Client: The target is a bacterial transglycosylase SLT domain-containing protein.

Target sequence: MPISIIIFLASVAMSTPTALSTTTQLEHKSPQTLNQYVNEYFQETPVLADIAWCESRMRHIDASTGKVIRGTVDSDDTGIMQINTRYHGAEAEKLGLDIKTLSGNLEYAKYLYDKEGTKPWKSSKACWGHLASK

Starting minibinder: DDDDEDEEIIDFFLVMFQDKVKKGNLNKSQIIELLKKERNKMIKKGLSEKKIEKIIKLMINQSIEILKERQKQ

Predicted starting complex, target first:
Amino acid sequence: MPISIIIFLASVAMSTPTALSTTTQLEHKSPQTLNQYVNEYFQETPVLADIAWCESRMRHIDASTGKVIRGTVDSDDTGIMQINTRYHGAEAEKLGLDIKTLSGNLEYAKYLYDKEGTKPWKSSKACWGHLASK
Amino acid sequence: DDDDEDEEIIDFFLVMFQDKVKKGNLNKSQIIELLKKERNKMIKKGLSEKKIEKIIKLMINQSIEILKERQKQ
């Protein structure tokens, strides 16, 4: 086999059609903001990104204190997805998810969405319900 | 407005740093190495020295609180 064909085949094998296209989409730009990060995280369930915007304006911590943000009406509402720790804390702990971290909050929100759809965020539907249909 | 953009950038670096430290259960020496990497990343992105110093101070404060909280567990 000529070396040029071997190099071509290795190049194609290392750059599978899915990996090449997906790699370009996923790696070509690191997110520069939390808004970008969360939209990328929820790209297969975009209503969850709309919910994050409506619930917290894409915020997770108070920069001045380093503490996770809390709801102003219900202080048990926690972080970027405003997950209520009174209702969800025990289940999150069983799953090994720390709702006070960004990744734990986002992952638990996806879990909850897979179980109940958008029902857990019904109180903010006036905000995100119009965004999701766009 | 530059002030809104600054807050968004600061929030992003802080949130991502905190998440890495907690999820990875990083120890003190690993946190120090992460701080160095994050500082270099901010320099490469062209953040001002004043902004970098502010973000690093906040990251150090977060690290201290995380380490203290682990002792209570």

Consultant: All structures and binding effects here are computed, and it would take experiments to confirm them.

Client: Is E8Q in the binder tolerated without loss of affinity?

Consultant: No, predicted affinity falls sharply. Binder Glu8, on helix 1, only grazes target Thr33. Gln8 rests against it, but binder Gln18 loses its hydrogen bond to the target's Gly66 backbone, and binder Asp19 stops packing against target Leu102. The missing negative charge may matter. The starting design remains our template, the best design so far.

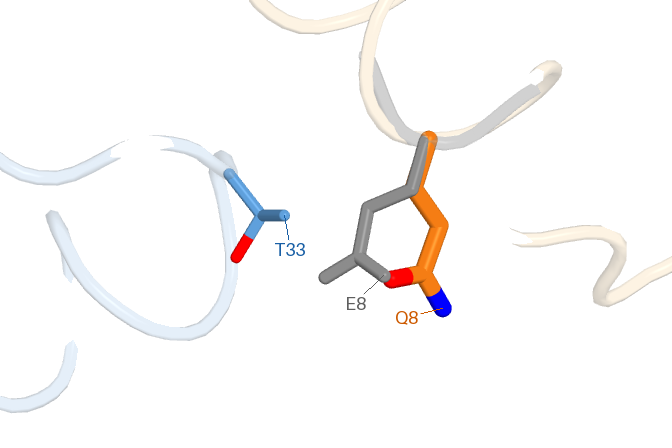
E8Q beside target Thr33, with the old side chain gray, the new one orange and target residues blue. Only one of the repeated predictions is pictured each time, with dashes for its possible hydrogen bonds; some don't hold up in repeat predictions, and the text doesn't count them.

Client: Should E8R be considered a downgrade from the template?

Consultant: Yes, a predicted downgrade. In place of a glancing contact with target Thr33, binder Arg8 brings a positive charge near target Arg59, which probably repels it. Binder Gln62 also loses its packing against target Gly66.

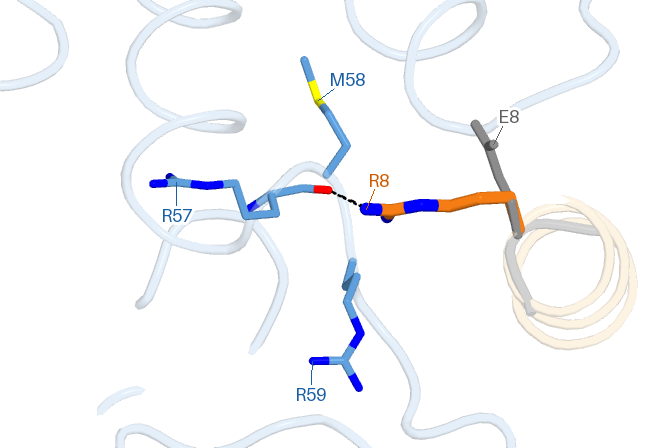
E8R with target Arg57, Met58 and Arg59.

Client: Is the Q62K mutant worth synthesizing if my goal is tighter binding?

Consultant: No, it is predicted to bind far worse. Binder Gln62, on helix 3, lies against target Gly66. With lysine there, the binder cannot be placed reliably, so there are no trustworthy new contacts to explain the drop.

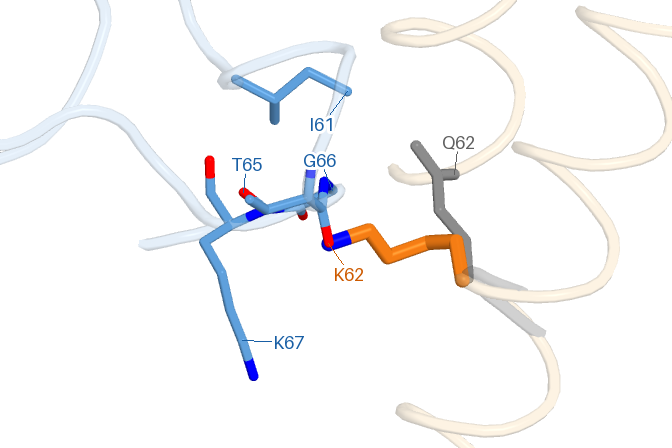
Q62K laid onto the template's pose, with target Ile61, Thr65, Gly66 and Lys67.

Client: Tell me whether E5L gains or loses affinity.

Consultant: Neither; computed affinity is about the same. Neither side chain at this helix 1 position keeps contact with the target. Elsewhere, binder Lys28 meets target Phe8 and binder Lys36 meets target Ser15, without evident benefit. The template keeps Glu5.

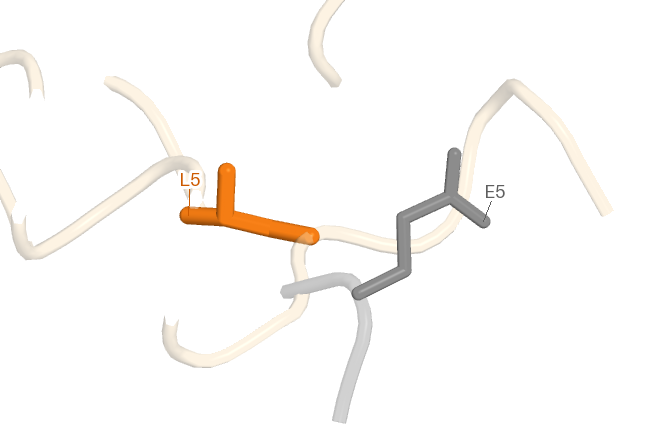
E5L, with no target residue close enough to draw.

Client: Can you tell me whether L14M+Q18I+L58K damages the interface?

Consultant: Yes, modelled binding suffers badly. On helix 1, Leu14 sits against target Ala63, whereas Met14 only brushes target Ile61. Binder Ile18 packs against Ile61 but has no amide to hydrogen-bond with the target's Gly66 backbone. On helix 3, Lys58 gives up leucine's faint contact with target Ala63 and Ser64. No single change can be blamed, and none is kept.

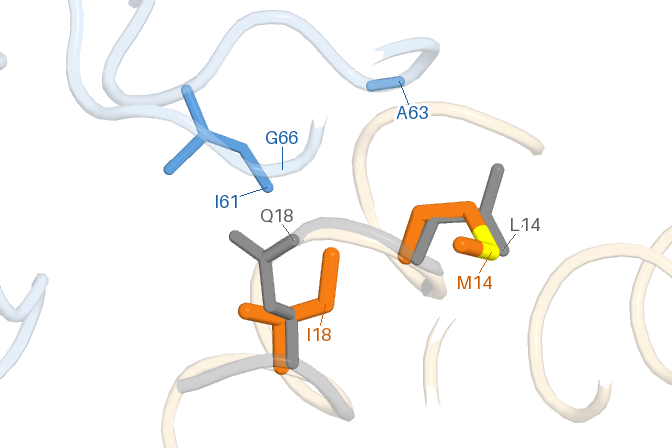
Q18I and L14M with target Ile61, Ala63 and Gly66.

Client: Is D11T+K22R+K23I tolerated without loss of affinity?

Consultant: Yes, and predicted affinity even improves, so this becomes the template. All three lie on helix 1. Thr11 trades aspartate's salt bridge with target Arg59 for packing against target Ala63. Arg22 keeps the contact with target Thr101 and adds target Lys100, despite their like charges. Ile23 settles against Thr101, where lysine only skims target Ser103 and Glu107.

Binder Gln18 also moves its hydrogen bond from the target's Gly66 backbone to that of Lys100, and binder Asp19 loses one to Ser103. Closer packing may outweigh the lost polar contacts, but the credit belongs to the set.

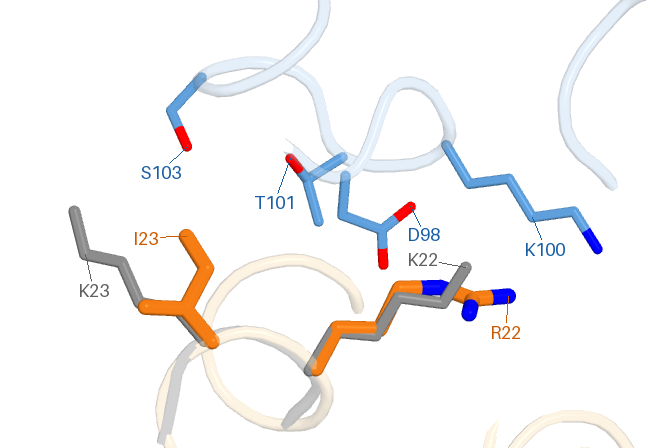
K22R and K23I with target Asp98, Lys100, Thr101 and Ser103.

Client: We would like to know whether K37E+K44E+L58K is a downgrade from the template.

Consultant: Yes, the predictions make it one. Positions 37 and 44, on helix 2, have no lasting target contact before or after. Binder Leu58 leans on target Thr65, while Lys58 instead hydrogen-bonds to the backbone of target Ala63 and Ser64. This mutant alone cannot separate that exchange from the charge reversals.

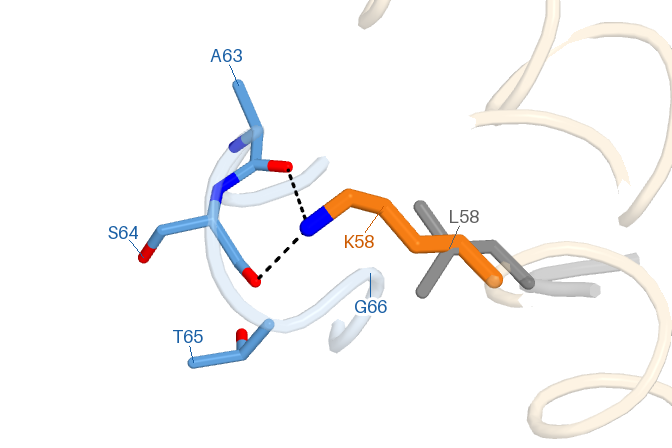
L58K in the combined mutant, with target Ala63, Ser64, Thr65 and Gly66.

Client: Is L58K alone worth synthesizing for tighter binding?

Consultant: No, it is expected to bind worse. The same backbone hydrogen bonds replace the packing against target Thr65, so this change suffices for a loss. They may not repay the cost of stripping water from a charged amine and giving up a nonpolar contact. The template keeps Leu58.

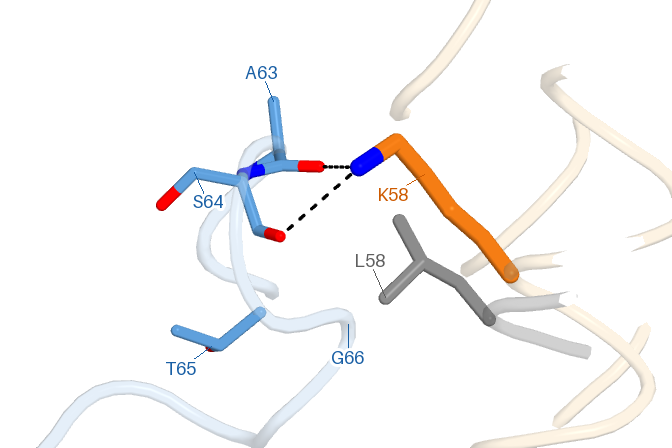
L58K alone, with target Ala63, Ser64, Thr65 and Gly66.

Client: Tell me whether E8D gains or loses affinity.

Consultant: Neither; predicted affinity holds. In this template Glu8 lies against target Thr33, and the shorter Asp8 loses that contact. Since glutamine and arginine fare poorly in the starting design, negative charge seems more important here than touching Thr33. Glu8 stays.

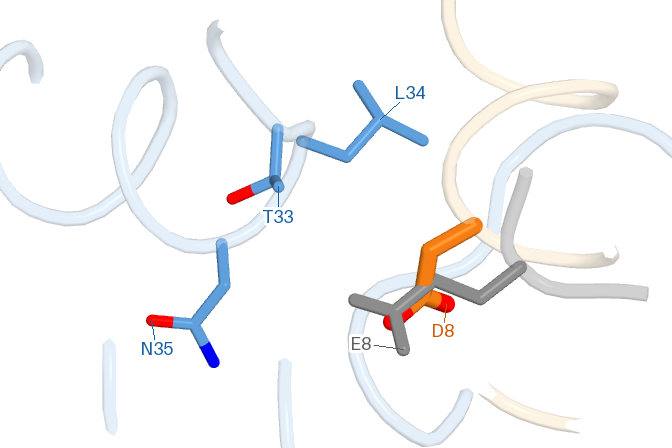
E8D with target Thr33, Leu34 and Asn35.

Client: Would you be able to tell me whether I55G damages the interface?

Consultant: It does not; it is predicted to benefit binding and joins the template. Neither residue at this helix 3 position has a steady target contact. Elsewhere, binder Thr11 moves from target Ala63 to Ile61, and binder Asp19 regains its hydrogen bond to target Ser103. Glycine usually destabilizes helices, but might let this one settle differently; the contacts offer no direct explanation.

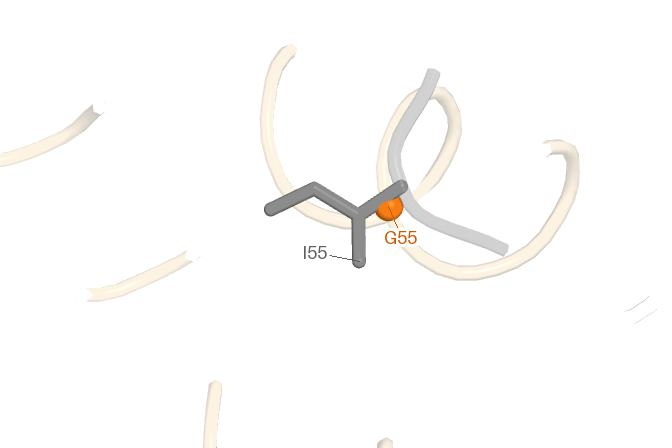
I55G, with no target residue near enough to show.

Client: Is L14I tolerated without loss of affinity?

Consultant: Yes, and computed affinity rises, making this the new template. Both side chains pack against target Ile61. Around them, binder Val15 gains contact with target Leu34, and binder Leu58 with target Ser64. Binder Gln18 returns from the target's Lys100 backbone to that of Gly66, while binder Gln62 loses its hydrogen bond there. Isoleucine branches closer to the backbone, which may adjust how helix 1 sits.

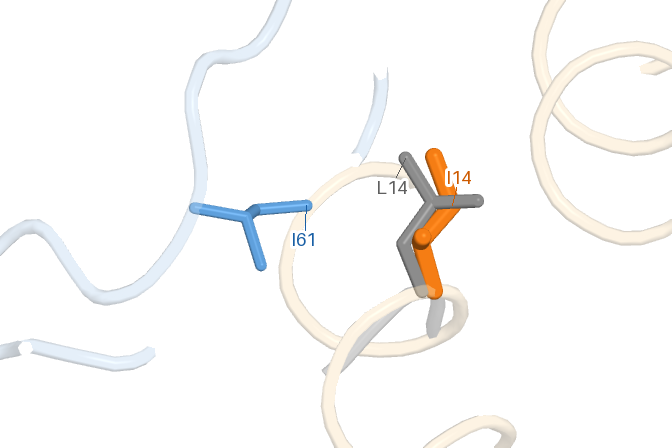
L14I beside target Ile61.

Client: Should we consider I23V+K44Q+Q62L a downgrade?

Consultant: Yes, a downgrade in predicted binding. The binder's smaller Val23 loosens the contact with target Thr101, and Gln44 loses lysine's light touch on target Ser21. Binder Gln62 hydrogen-bonds to the target's Thr65 backbone and lies against Gly66 and Lys67, whereas Leu62 hardly reaches Gly66. The losses at 23 and 62 are plausible causes, though neither is isolated.

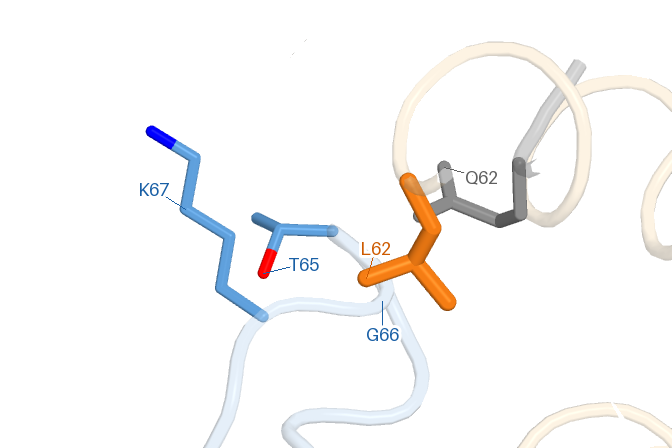
Q62L with target Thr65, Gly66 and Lys67.

Client: Is E7R worth synthesizing if I want tighter binding?

Consultant: Probably not; modelled binding looks unchanged. Neither glutamate nor arginine at this helix 1 position engages the target steadily, which may be why reversing the charge matters little. The template keeps Glu7.

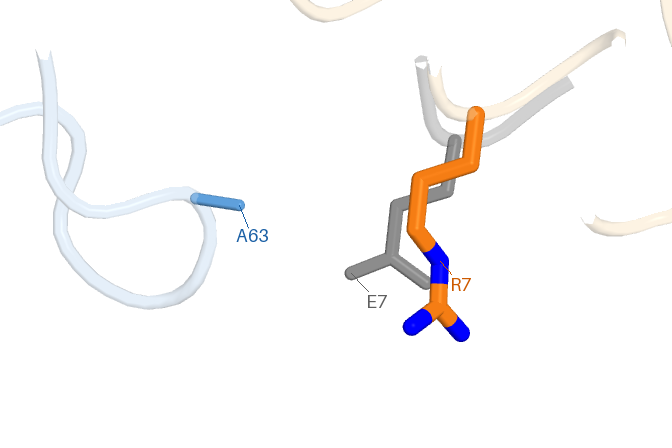
E7R with target Ala63.

Client: Tell me whether Q18Y gains or loses affinity.

Consultant: Neither, by the predictions, though the binder shifts position. Its Tyr18 replaces the hydrogen bond to the target's Gly66 backbone with packing against target Val68 and Lys100. Binder Arg22 gains a salt bridge with target Asp98, while binder Leu58 leaves target Ser64. Gains and losses seem to cancel, and Gln18 stays.

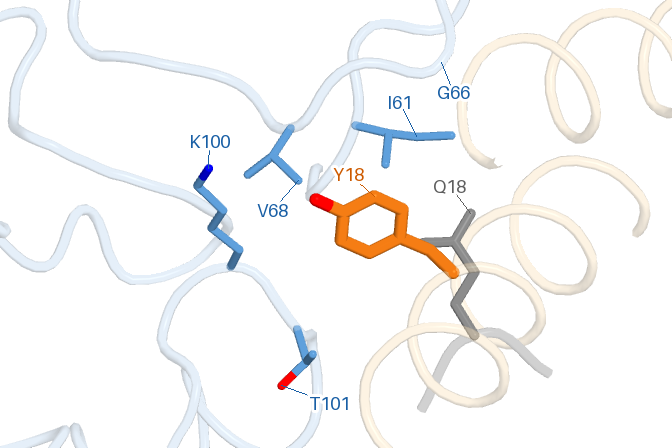
Q18Y with target Ile61, Gly66, Val68, Lys100 and Thr101.

Client: Does I64R damage the interface?

Consultant: No, binding is expected to hold. Ile64, on helix 3, nestles against target Ile5 and Phe8, while Arg64 finds no stable partner. That hydrophobic contact appears dispensable, but the change offers no gain and is left out.

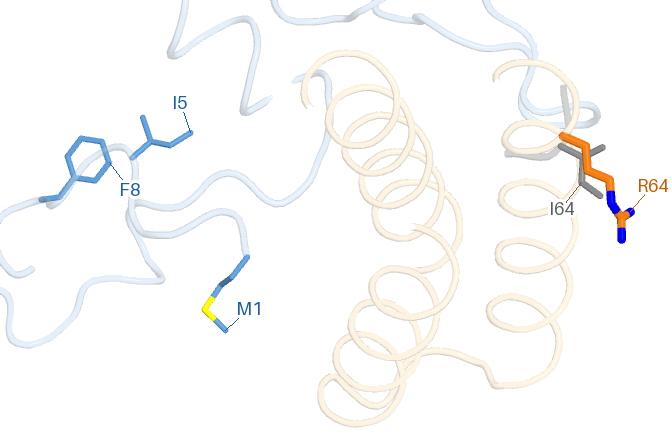
I64R with target Met1, Ile5 and Phe8.

Client: Is K44T tolerated without loss of affinity?

Consultant: Yes, with predicted affinity unchanged. Binder Lys44 only skims target Ser21, and Thr44 is similarly loose against target Ser21 and Thr22. The position looks peripheral, and the template stays as it is.

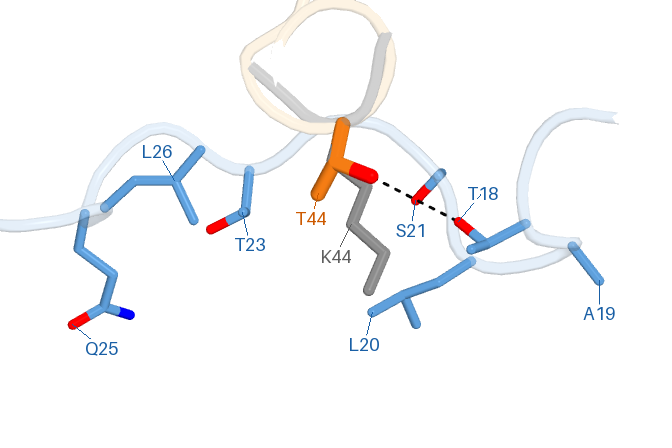
K44T with nearby target residues, including Leu20, Ser21 and Thr23.

Client: We would like to know whether E7W counts as a downgrade.

Consultant: No, essentially a lateral move in computed binding. Unlike Glu7, the binder's bulky Trp7 reaches target Ala63, but binder Val15 loses contact with target Leu34, perhaps offsetting it. The change is not carried forward.

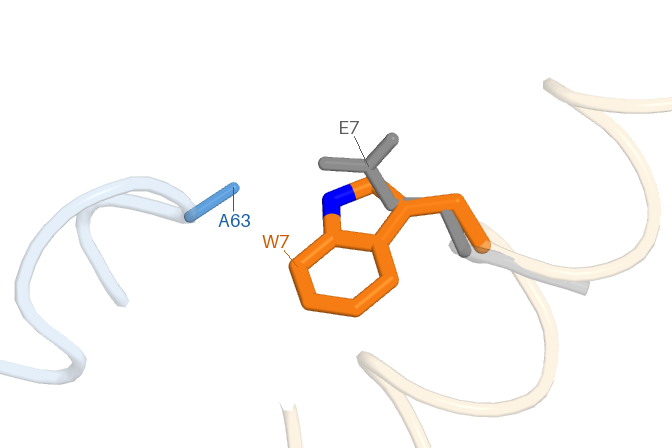
E7W with target Ala63.

Client: Is F12K+Q18M+I32F worth synthesizing for tighter binding?

Consultant: No, it is predicted to bind far worse, in a shifted pose. On helix 1, Lys12 meets the same target residues as Phe12, namely Gln32, Thr33, Leu34 and Tyr37, but replaces an aromatic ring with a charge beside hydrophobic side chains. Binder Met18 loses the hydrogen bond to the target's Gly66 backbone. On helix 2, Phe32 touches target Phe8 as Ile32 does. Lys12 is a reasonable suspect, but the effects cannot be separated.

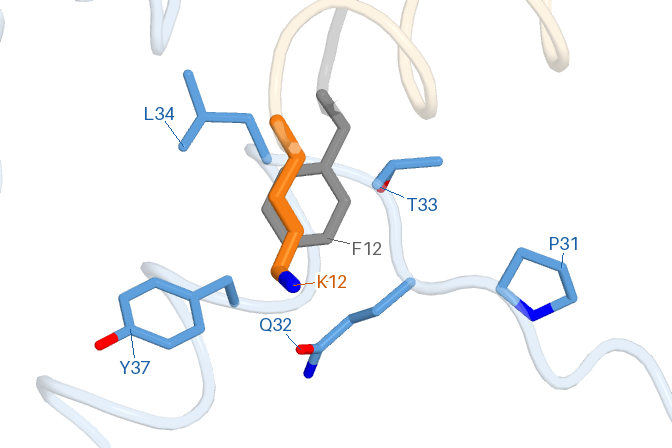
F12K with target Pro31, Gln32, Thr33, Leu34 and Tyr37.

Client: Which design is best overall?

Consultant: The one carrying D11T+L14I+K22R+K23I+I55G. It is predicted to bind far better than the start, with a confidently modelled interface.

Its sequence: DDDDEDEEIITFFIVMFQDKVRIGNLNKSQIIELLKKERNKMIKKGLSEKKIEKGIKLMINQSIEILKERQKQ

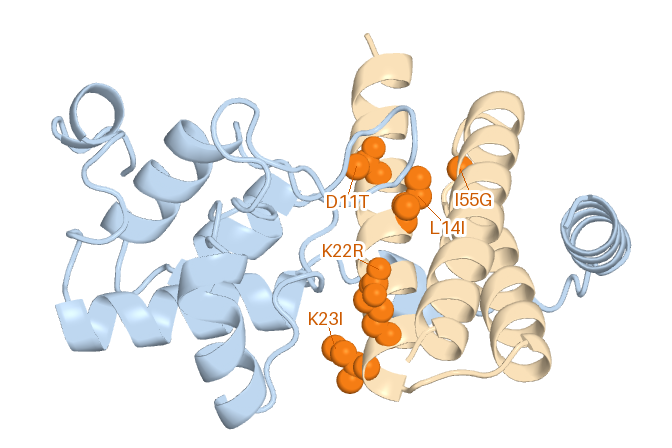
The final complex, with the target pale blue, the binder pale orange and side chains that differ from the start as orange spheres.

Client: What does this target want from a binder?

Consultant: The predictions favor a largely nonpolar face on helix 1: Phe12 against target Leu34 and Tyr37, Thr11 and Ile14 against target Ile61, and Val15 among target Leu34, His60, Ile61 and Leu102. Binder Asp19 hydrogen-bonds to the backbone of target Leu102 and Ser103, while binder Arg22 and Ile23, supported only as a set with Thr11, cover target Thr101. Binder position 8 seems to prefer an acid, and 18 accepts glutamine or tyrosine.

On helix 3, they favor nonpolar Leu58 and neutral, polar Gln62 against the target loop from Ser64 to Lys67, with glycine at the noncontacting position 55. Helix 2 adds Ile32 and Leu35 against target Phe8 and Val12, though their importance is not isolated. Binder positions 5, 7, 44 and 64 tolerate the single changes tried.

The predictions argue against glutamine or arginine at binder position 8, lysine at 58 or 62 and, less certainly, a charge in place of Phe12.